The target is large ribosomal subunit protein uL29 from Crocosphaera subtropica.

Target sequence: MALPKIEEVRQLSDEELAEEIIATKRELFDLRFQQATRQLENTHEFKHTRHRMAQLLTIERERQLNINQSSSTSAEEA

Starting minibinder sequence: SGELVRLVRELIDVYADWGFEAAEERGDPREVLRWLREQRDRMLRLIERIRRDRPDRMSRDDERELRRLLDDRYEAIVDEVRN

A model of the two together, with the target as the first chain:
């Protein structure tokens, strides 16, 4: 449980403060490890979805232009 | 992109920050060294996974730099714990 108020932290002994700092740093490490893991998984899914969207928009534009290939000006989104 | 590389670099920074703080305490050095080794191994496996699954997100140069940074931090903390 996080310590919500500075007054509660002020009541910690020197030893308790050191232990809490170390414990909090371990928690920060675990949270950042989870963040990196989620970003790895999310980036993979985003790339696949963005690629699919680019394909869909390309076909939609071709149908609006009677099958003619559009220039690559819309590639900013890919 | 650089986002995964940045996140791993930050992870190594937080690891080192914890390690140097723990090295200054009078706790059990075996426990500190065990945690350092376990988390180093976890980070090495994460780097390997990123290189295997998303080489477009981490270049070989980035991988080498991150591995070197991690090794340097690990060795420095181990030296501090043992001295």
């Amino acid at each position: 449980m996080a310590l919500p108020k500075i007054e509660e932290v002020r009541q910690l002994s020197d030893e308790e403060l050191a232990e809490e700092i170390i414990a909090t740093k371990r928690e920060l490490f675990d949270l950042r490890f989870q963040q990196a893991t989620r970003q790895l998984e999310n980036t993979h899914e985003f790339k696949h979805t963005r690629h699919r969207m680019a394909q869909l928009l390309t076909i939609e534009r071709e149908r609006q232009l009677n099958i003619n290939q559009s220039s690559s000006t819309s590639a900013e989104e890919a | 992109s650089g986002e995964l590389v940045r996140l791993v670099r930050e992870l190594i920074d937080v690891y080192a920050d914890w390690g140097f703080e723990a090295a200054e305490e009078r706790g059990d050095p075996r426990e500190v060294l065990r945690w350092l080794r376990e988390q180093r191994d976890r980070m090495l496996r994460l780097i390997e996974r990123i290189r295997r699954d998303r080489p477009d997100r981490m270049s070989r140069d980035d991988e080498r730099e991150l591995r070197r940074l991690l090794d340097d931090r690990y060795e420095a903390i181990v030296d501090e714990v043992r001295n």

All structures and effects on binding described here are computed, not measured.

## Variant 1: position 56

The binder bearing aspartate 56 to tryptophan is predicted to engage the target less tightly than the starting sequence, which remains the working design. Neither binder is placed reliably on the target, so contacts cannot explain the effect of this loop swap.

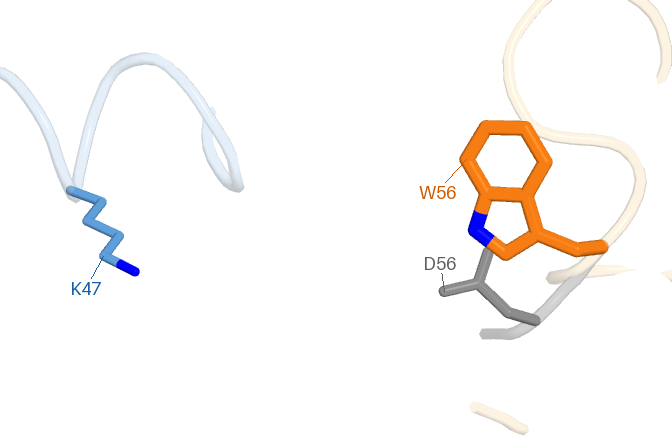
Aspartate 56 to tryptophan is shown with target Lys47, the old side chain in gray, the new in orange and the target residue in blue. Only one of the repeated predictions is pictured each time, with dashes for its possible hydrogen bonds; the text goes by what most predictions agree on, which may be fewer bonds.

## Variant 2: positions 10 and 50

The swaps here are glutamate 10 to arginine in helix 1 and isoleucine 50 to lysine in helix 2, and predicted binding worsens. The pair adds positive charge, but no dependable model shows what that charge meets. Neither swap is kept.

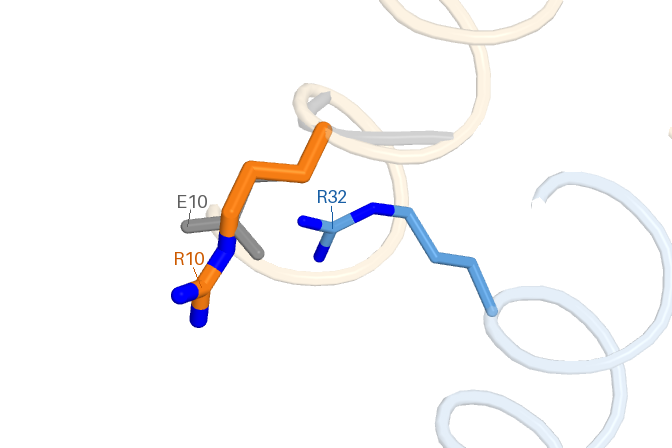
Glutamate 10 to arginine is shown with target Arg32, the old binder overlaid on the new pose.

## Variant 3: position 49

With arginine 49 to phenylalanine in place, modelled binding is about the same as for the working design, which is retained. Helix 2 trades a charge for an aromatic ring, and the binder's placement stays uncertain.

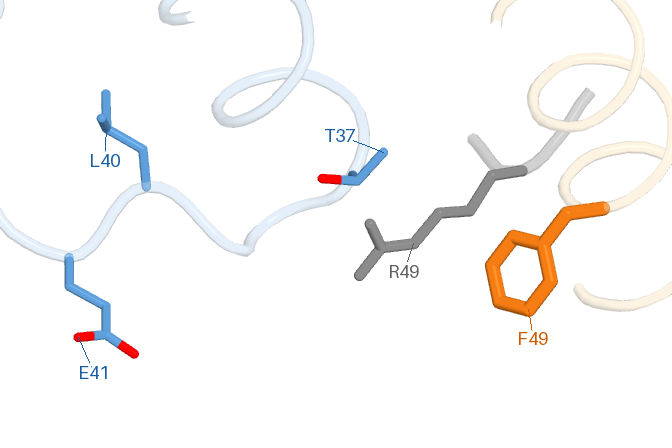
Arginine 49 to phenylalanine is shown with target Thr37, Leu40 and Glu41.

## Variant 4: positions 35 and 43

In the predictions, tryptophan 35 to valine with methionine 43 to arginine appears to compromise binding. Helix 2 may lose useful nonpolar surface, though no reliable complex confirms this or separates the swaps. Both are dropped.

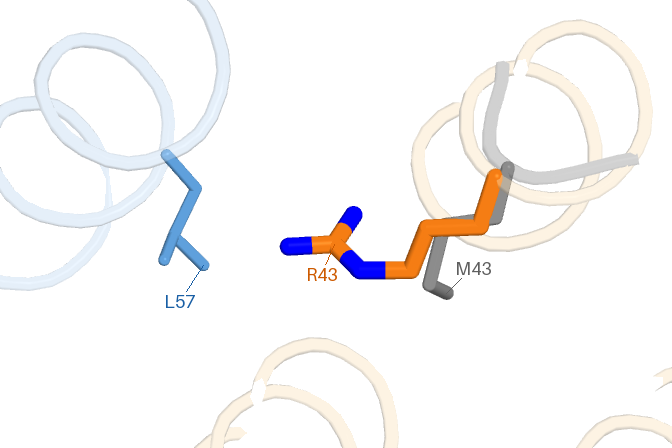
Methionine 43 to arginine is shown with target Leu57, the old binder overlaid on the new pose.

## Variant 5: positions 21 and 54

The binder bearing glutamate 21 to phenylalanine and arginine 54 to histidine is predicted to bind more tightly, and becomes the working design. A well-defined complex now emerges. Binder Phe21, in helix 1, lies against target Ala18, Ile21, Ile22 and Lys25, a largely nonpolar patch suited to an aromatic ring, while loop residue His54 meets target Leu40. This comparison alone cannot divide the credit.

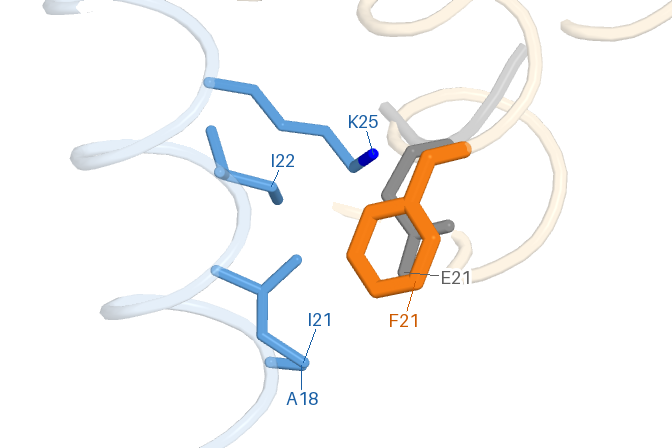
Glutamate 21 to phenylalanine is shown with target Ala18, Ile21, Ile22 and Lys25.

## Variant 6: position 21

The swap examined here is phenylalanine 21 to glutamate, and computed binding worsens. Without the ring on the target's nonpolar patch, the binder's placement is again uncertain, even though it still carries His54. This isolates a contribution from Phe21, which stays.

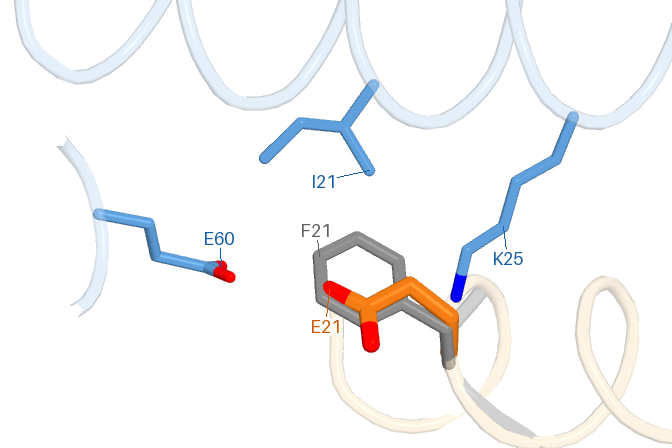
Phenylalanine 21 to glutamate is shown with target Ile21, Lys25 and Glu60, the old binder overlaid on the new pose.

## Variant 7: position 10

With glutamate 10 to tryptophan in place, predicted binding is weaker than for the working design. Binder Glu10 forms a salt bridge with target Arg32, whereas the variant has no settled orientation. The bulky indole may fit poorly here, and it is not adopted.

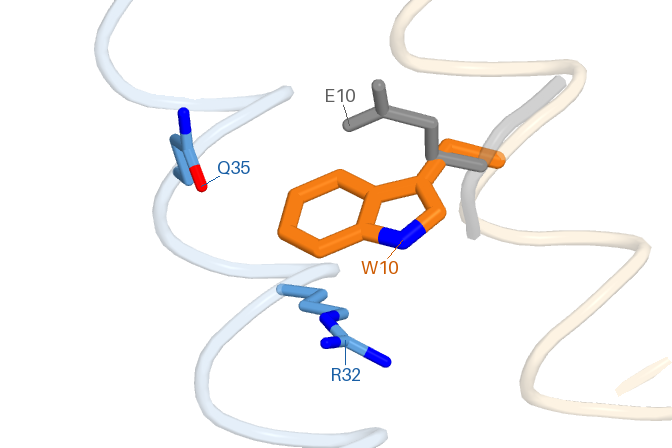
Glutamate 10 to tryptophan is shown with target Arg32 and Gln35.

## Variant 8: position 43

By computation, methionine 43 to tryptophan appears to compromise binding severely. Binder Met43 rests against target Phe29, and with tryptophan no trustworthy complex is obtained. A rigid double ring probably overfills a space that accommodates a flexible chain, so methionine stays.

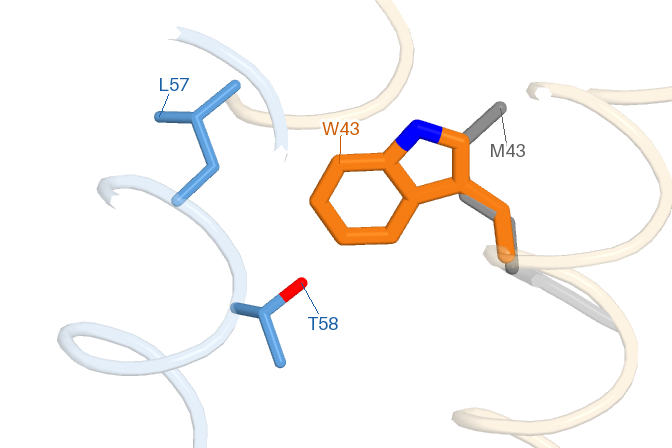
Methionine 43 to tryptophan is shown with target Leu57 and Thr58, the old binder overlaid on the new pose.

## Variant 9: position 57

The binder bearing arginine 57 to glutamate is expected to engage the target more tightly, and becomes the working design. The loop arginine hydrogen-bonds to target Thr43, while glutamate makes no lasting contact, so direct contacts do not explain the gain.

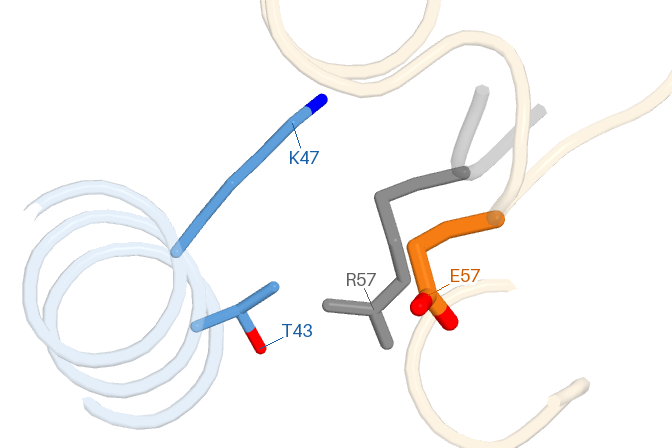
Arginine 57 to glutamate is shown with target Thr43 and Lys47.

## Variant 10: position 14

Here the swap is valine 14 to tyrosine, and modelled binding worsens. Valine, in helix 1, sits against target Phe29 and Arg32. Tyrosine touches and hydrogen-bonds to Arg32 but leaves Phe29, and binder Glu10 loses its salt bridge. Contacts gained elsewhere do not compensate, suggesting that the site prefers a compact side chain. Valine is retained.

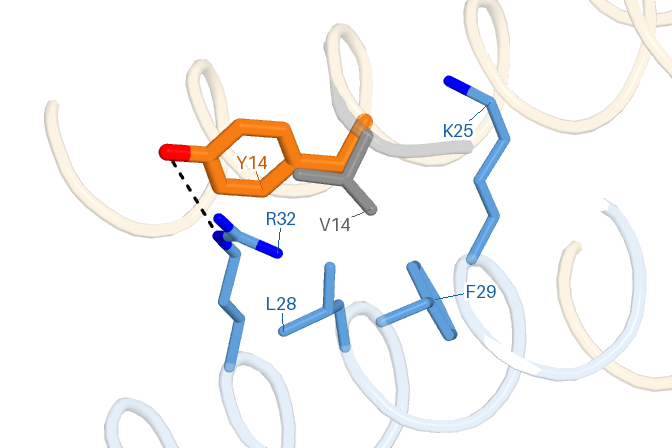
Valine 14 to tyrosine is shown with target Lys25, Leu28, Phe29 and Arg32.

## Variant 11: position 42

With arginine 42 to valine in place, predicted binding is far weaker, and the swap is rejected. Arg42, in helix 2, lies against target Phe33, whereas the valine variant cannot be positioned reliably. Valine is plausibly too short to reach the ring, and it is also less favorable in a helix.

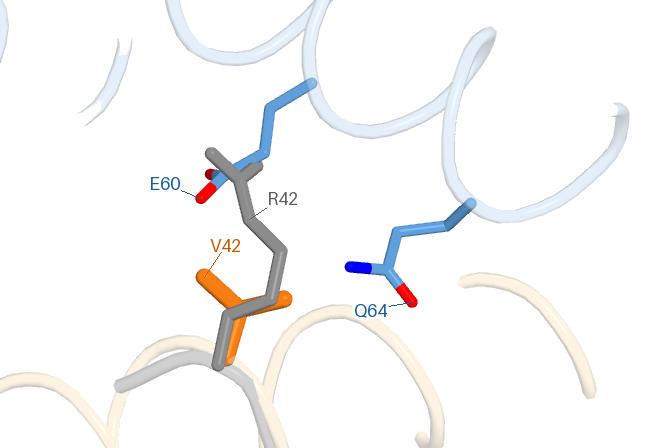
Arginine 42 to valine is shown with target Glu60 and Gln64, the old binder overlaid on the new pose.

## Variant 12: position 35

In the models, tryptophan 35 to glutamate appears to be neutral. Packing against target Arg26 and Phe29 gives way to a salt bridge with Arg26. Elsewhere, binder Trp18 loses a hydrogen bond while binder Leu4, Ala22 and Gln39 gain contacts. These changes may cancel, and the working design keeps tryptophan.

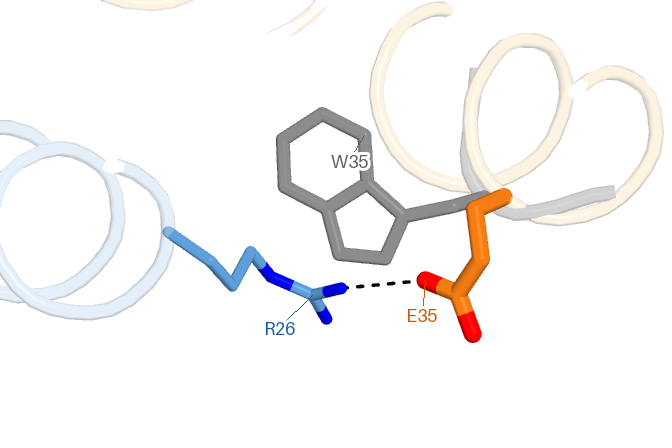
Tryptophan 35 to glutamate is shown with target Arg26, the old binder overlaid on the new pose.

## Variant 13: positions 10 and 50

The binder bearing glutamate 10 to arginine and isoleucine 50 to lysine is predicted to engage the target far more tightly, and both swaps are carried forward. Binder Arg10 lies against target Arg32, replacing a salt bridge with neighboring like charges. Binder Lys50 approaches another positive residue, target Arg38, where isoleucine had no persistent partner.

These contacts do not account for the gain. The same pair weakens predicted binding in variant 2, so its effect depends on the rest of the binder.

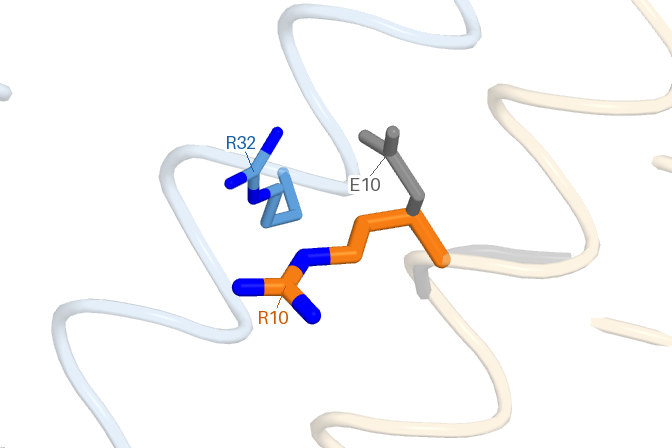
Glutamate 10 to arginine is shown with target Arg32, the old binder overlaid on the new pose.

## Variant 14: position 43

The swap considered here is methionine 43 to isoleucine, and predicted binding holds. Both side chains meet target Phe29, although binder Arg10 no longer rests on target Arg32 and binder Arg42 loses a salt bridge to target Asp30. A medium-sized nonpolar residue seems sufficient, and the working design is unchanged.

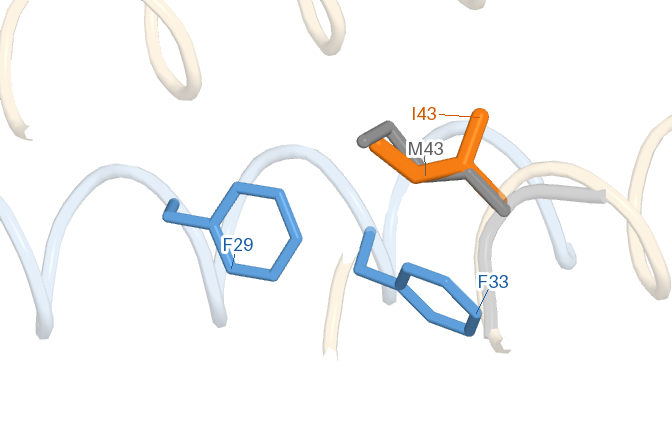
Methionine 43 to isoleucine is shown with target Phe29 and Phe33.

## Variant 15: position 4

With leucine 4 to tyrosine in place, computed binding is slightly stronger, and the swap is kept. Leucine, early in helix 1, only grazes target Ala36. Tyrosine rests on it and hydrogen-bonds to its backbone, and binder Leu46 now reaches it too. The added length and hydroxyl group may explain the small gain.

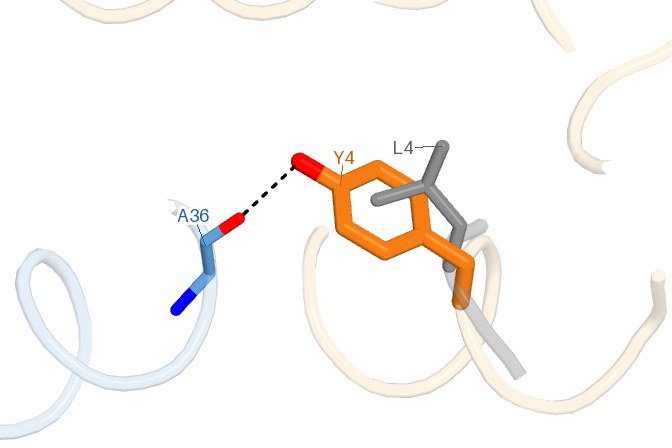
Leucine 4 to tyrosine is shown with target Ala36.

## Variant 16: positions 21 and 25

In the predictions, phenylalanine 21 to glutamate with glutamate 25 to aspartate appears to compromise binding. Binder Glu21 forms a salt bridge with target Lys25, but leaves target Ala18 and nears the like charge of target Glu60. Residue 25, also in helix 1, shifts from target Ala18 to Ile22. A charge on the nonpolar patch is a plausible cost, as in variant 6, though either swap could contribute. Neither is kept.

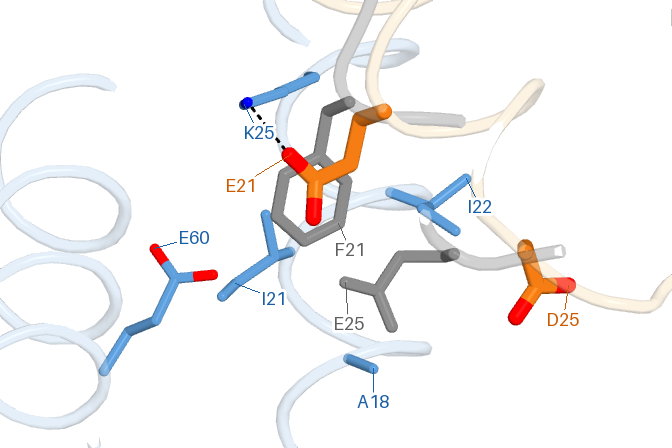
Phenylalanine 21 to glutamate and glutamate 25 to aspartate are shown with target Ala18, Ile21, Ile22, Lys25 and Glu60.

## Variant 17: positions 18 and 39

The binder bearing tryptophan 18 to isoleucine and glutamine 39 to asparagine is predicted to bind less tightly, and is set aside. In helix 1, Trp18 covers target Ile22, Lys25 and Arg26 and hydrogen-bonds to the Ile22 backbone. Isoleucine gains target Phe29 but loses Ile22, and binder Arg10, Val14 and Asp17 also shed contacts. Residue 39, in helix 2, meets Phe29 either way. A loosened helix 1 may be responsible, but the swaps are not tested separately.

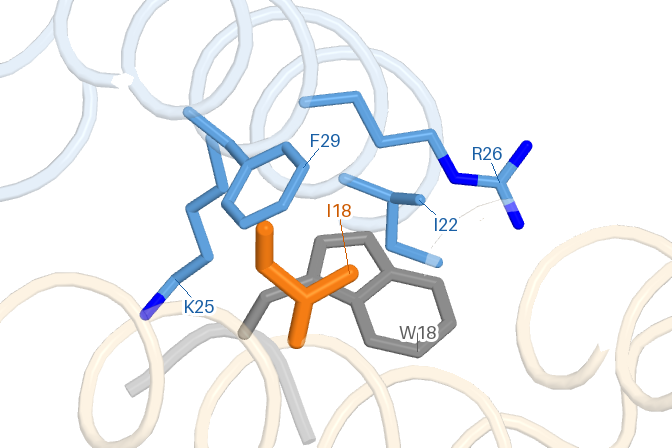
Tryptophan 18 to isoleucine is shown with target Ile22, Lys25, Arg26 and Phe29.

## Variant 18: position 27

Here the swap is glycine 27 to leucine, and modelled binding improves slightly. The loop glycine has no stable contact, whereas leucine reaches target Ile22, probably extending the nonpolar cover provided by binder Trp18 and Phe21. The swap is kept.

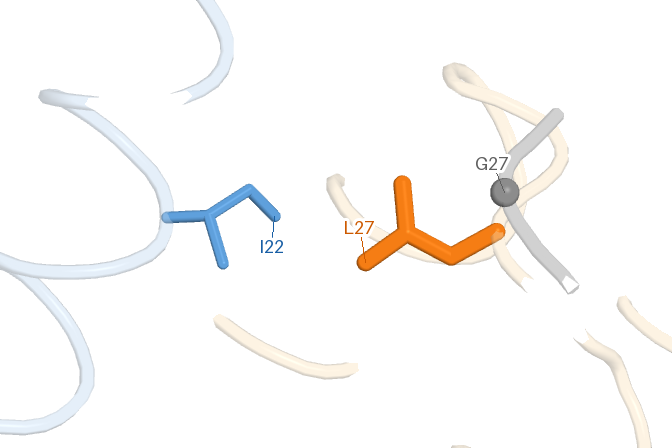
Glycine 27 to leucine is shown with target Ile22.

## What the predictions favor

Variant 18 is the best design overall, with a confidently modelled interface and far stronger predicted binding than the start. It carries Tyr4, Arg10, Phe21, Leu27, Lys50, His54 and Glu57.

Final sequence: SGEYVRLVRRLIDVYADWGFFAAEERLDPREVLRWLREQRDRMLRLIERKRRDHPDEMSRDDERELRRLLDDRYEAIVDEVRN

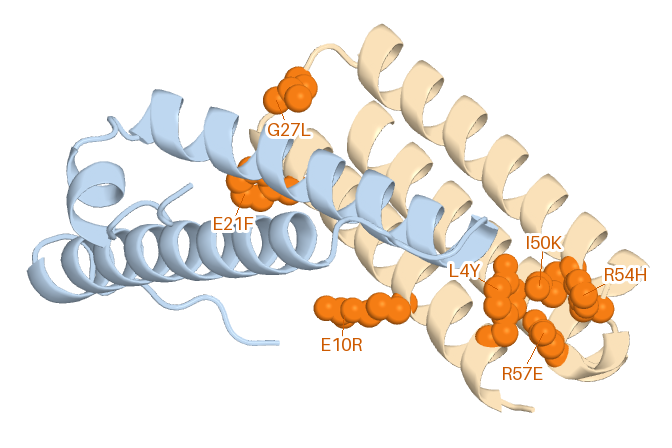
The final complex is shown with the target in pale blue, the binder in pale orange and side chains that differ from the start as orange spheres.

The predictions favor a binder whose two helices cover the target's helical face from Ala18 to Ala36. Around target Ile22, they favor an aromatic ring at binder position 21, beside Trp18, with a small benefit from leucine at 27. Target Phe29 is well served by compact valine at binder position 14 and methionine or isoleucine at 43, and target Phe33 by the long side chain of binder Arg42. Tyrosine at binder position 4 adds a little at target Ala36, while position 35 accepts either tryptophan or glutamate opposite target Arg26. Binder Glu57 and, in the later background, Arg10 with Lys50 are also favored, for reasons the contacts leave open.

In the binder, the predictions argue against glutamate at 21, valine at 42, the joint shortening of residues 18 and 39, and bulky rings at 10, 14 or 43.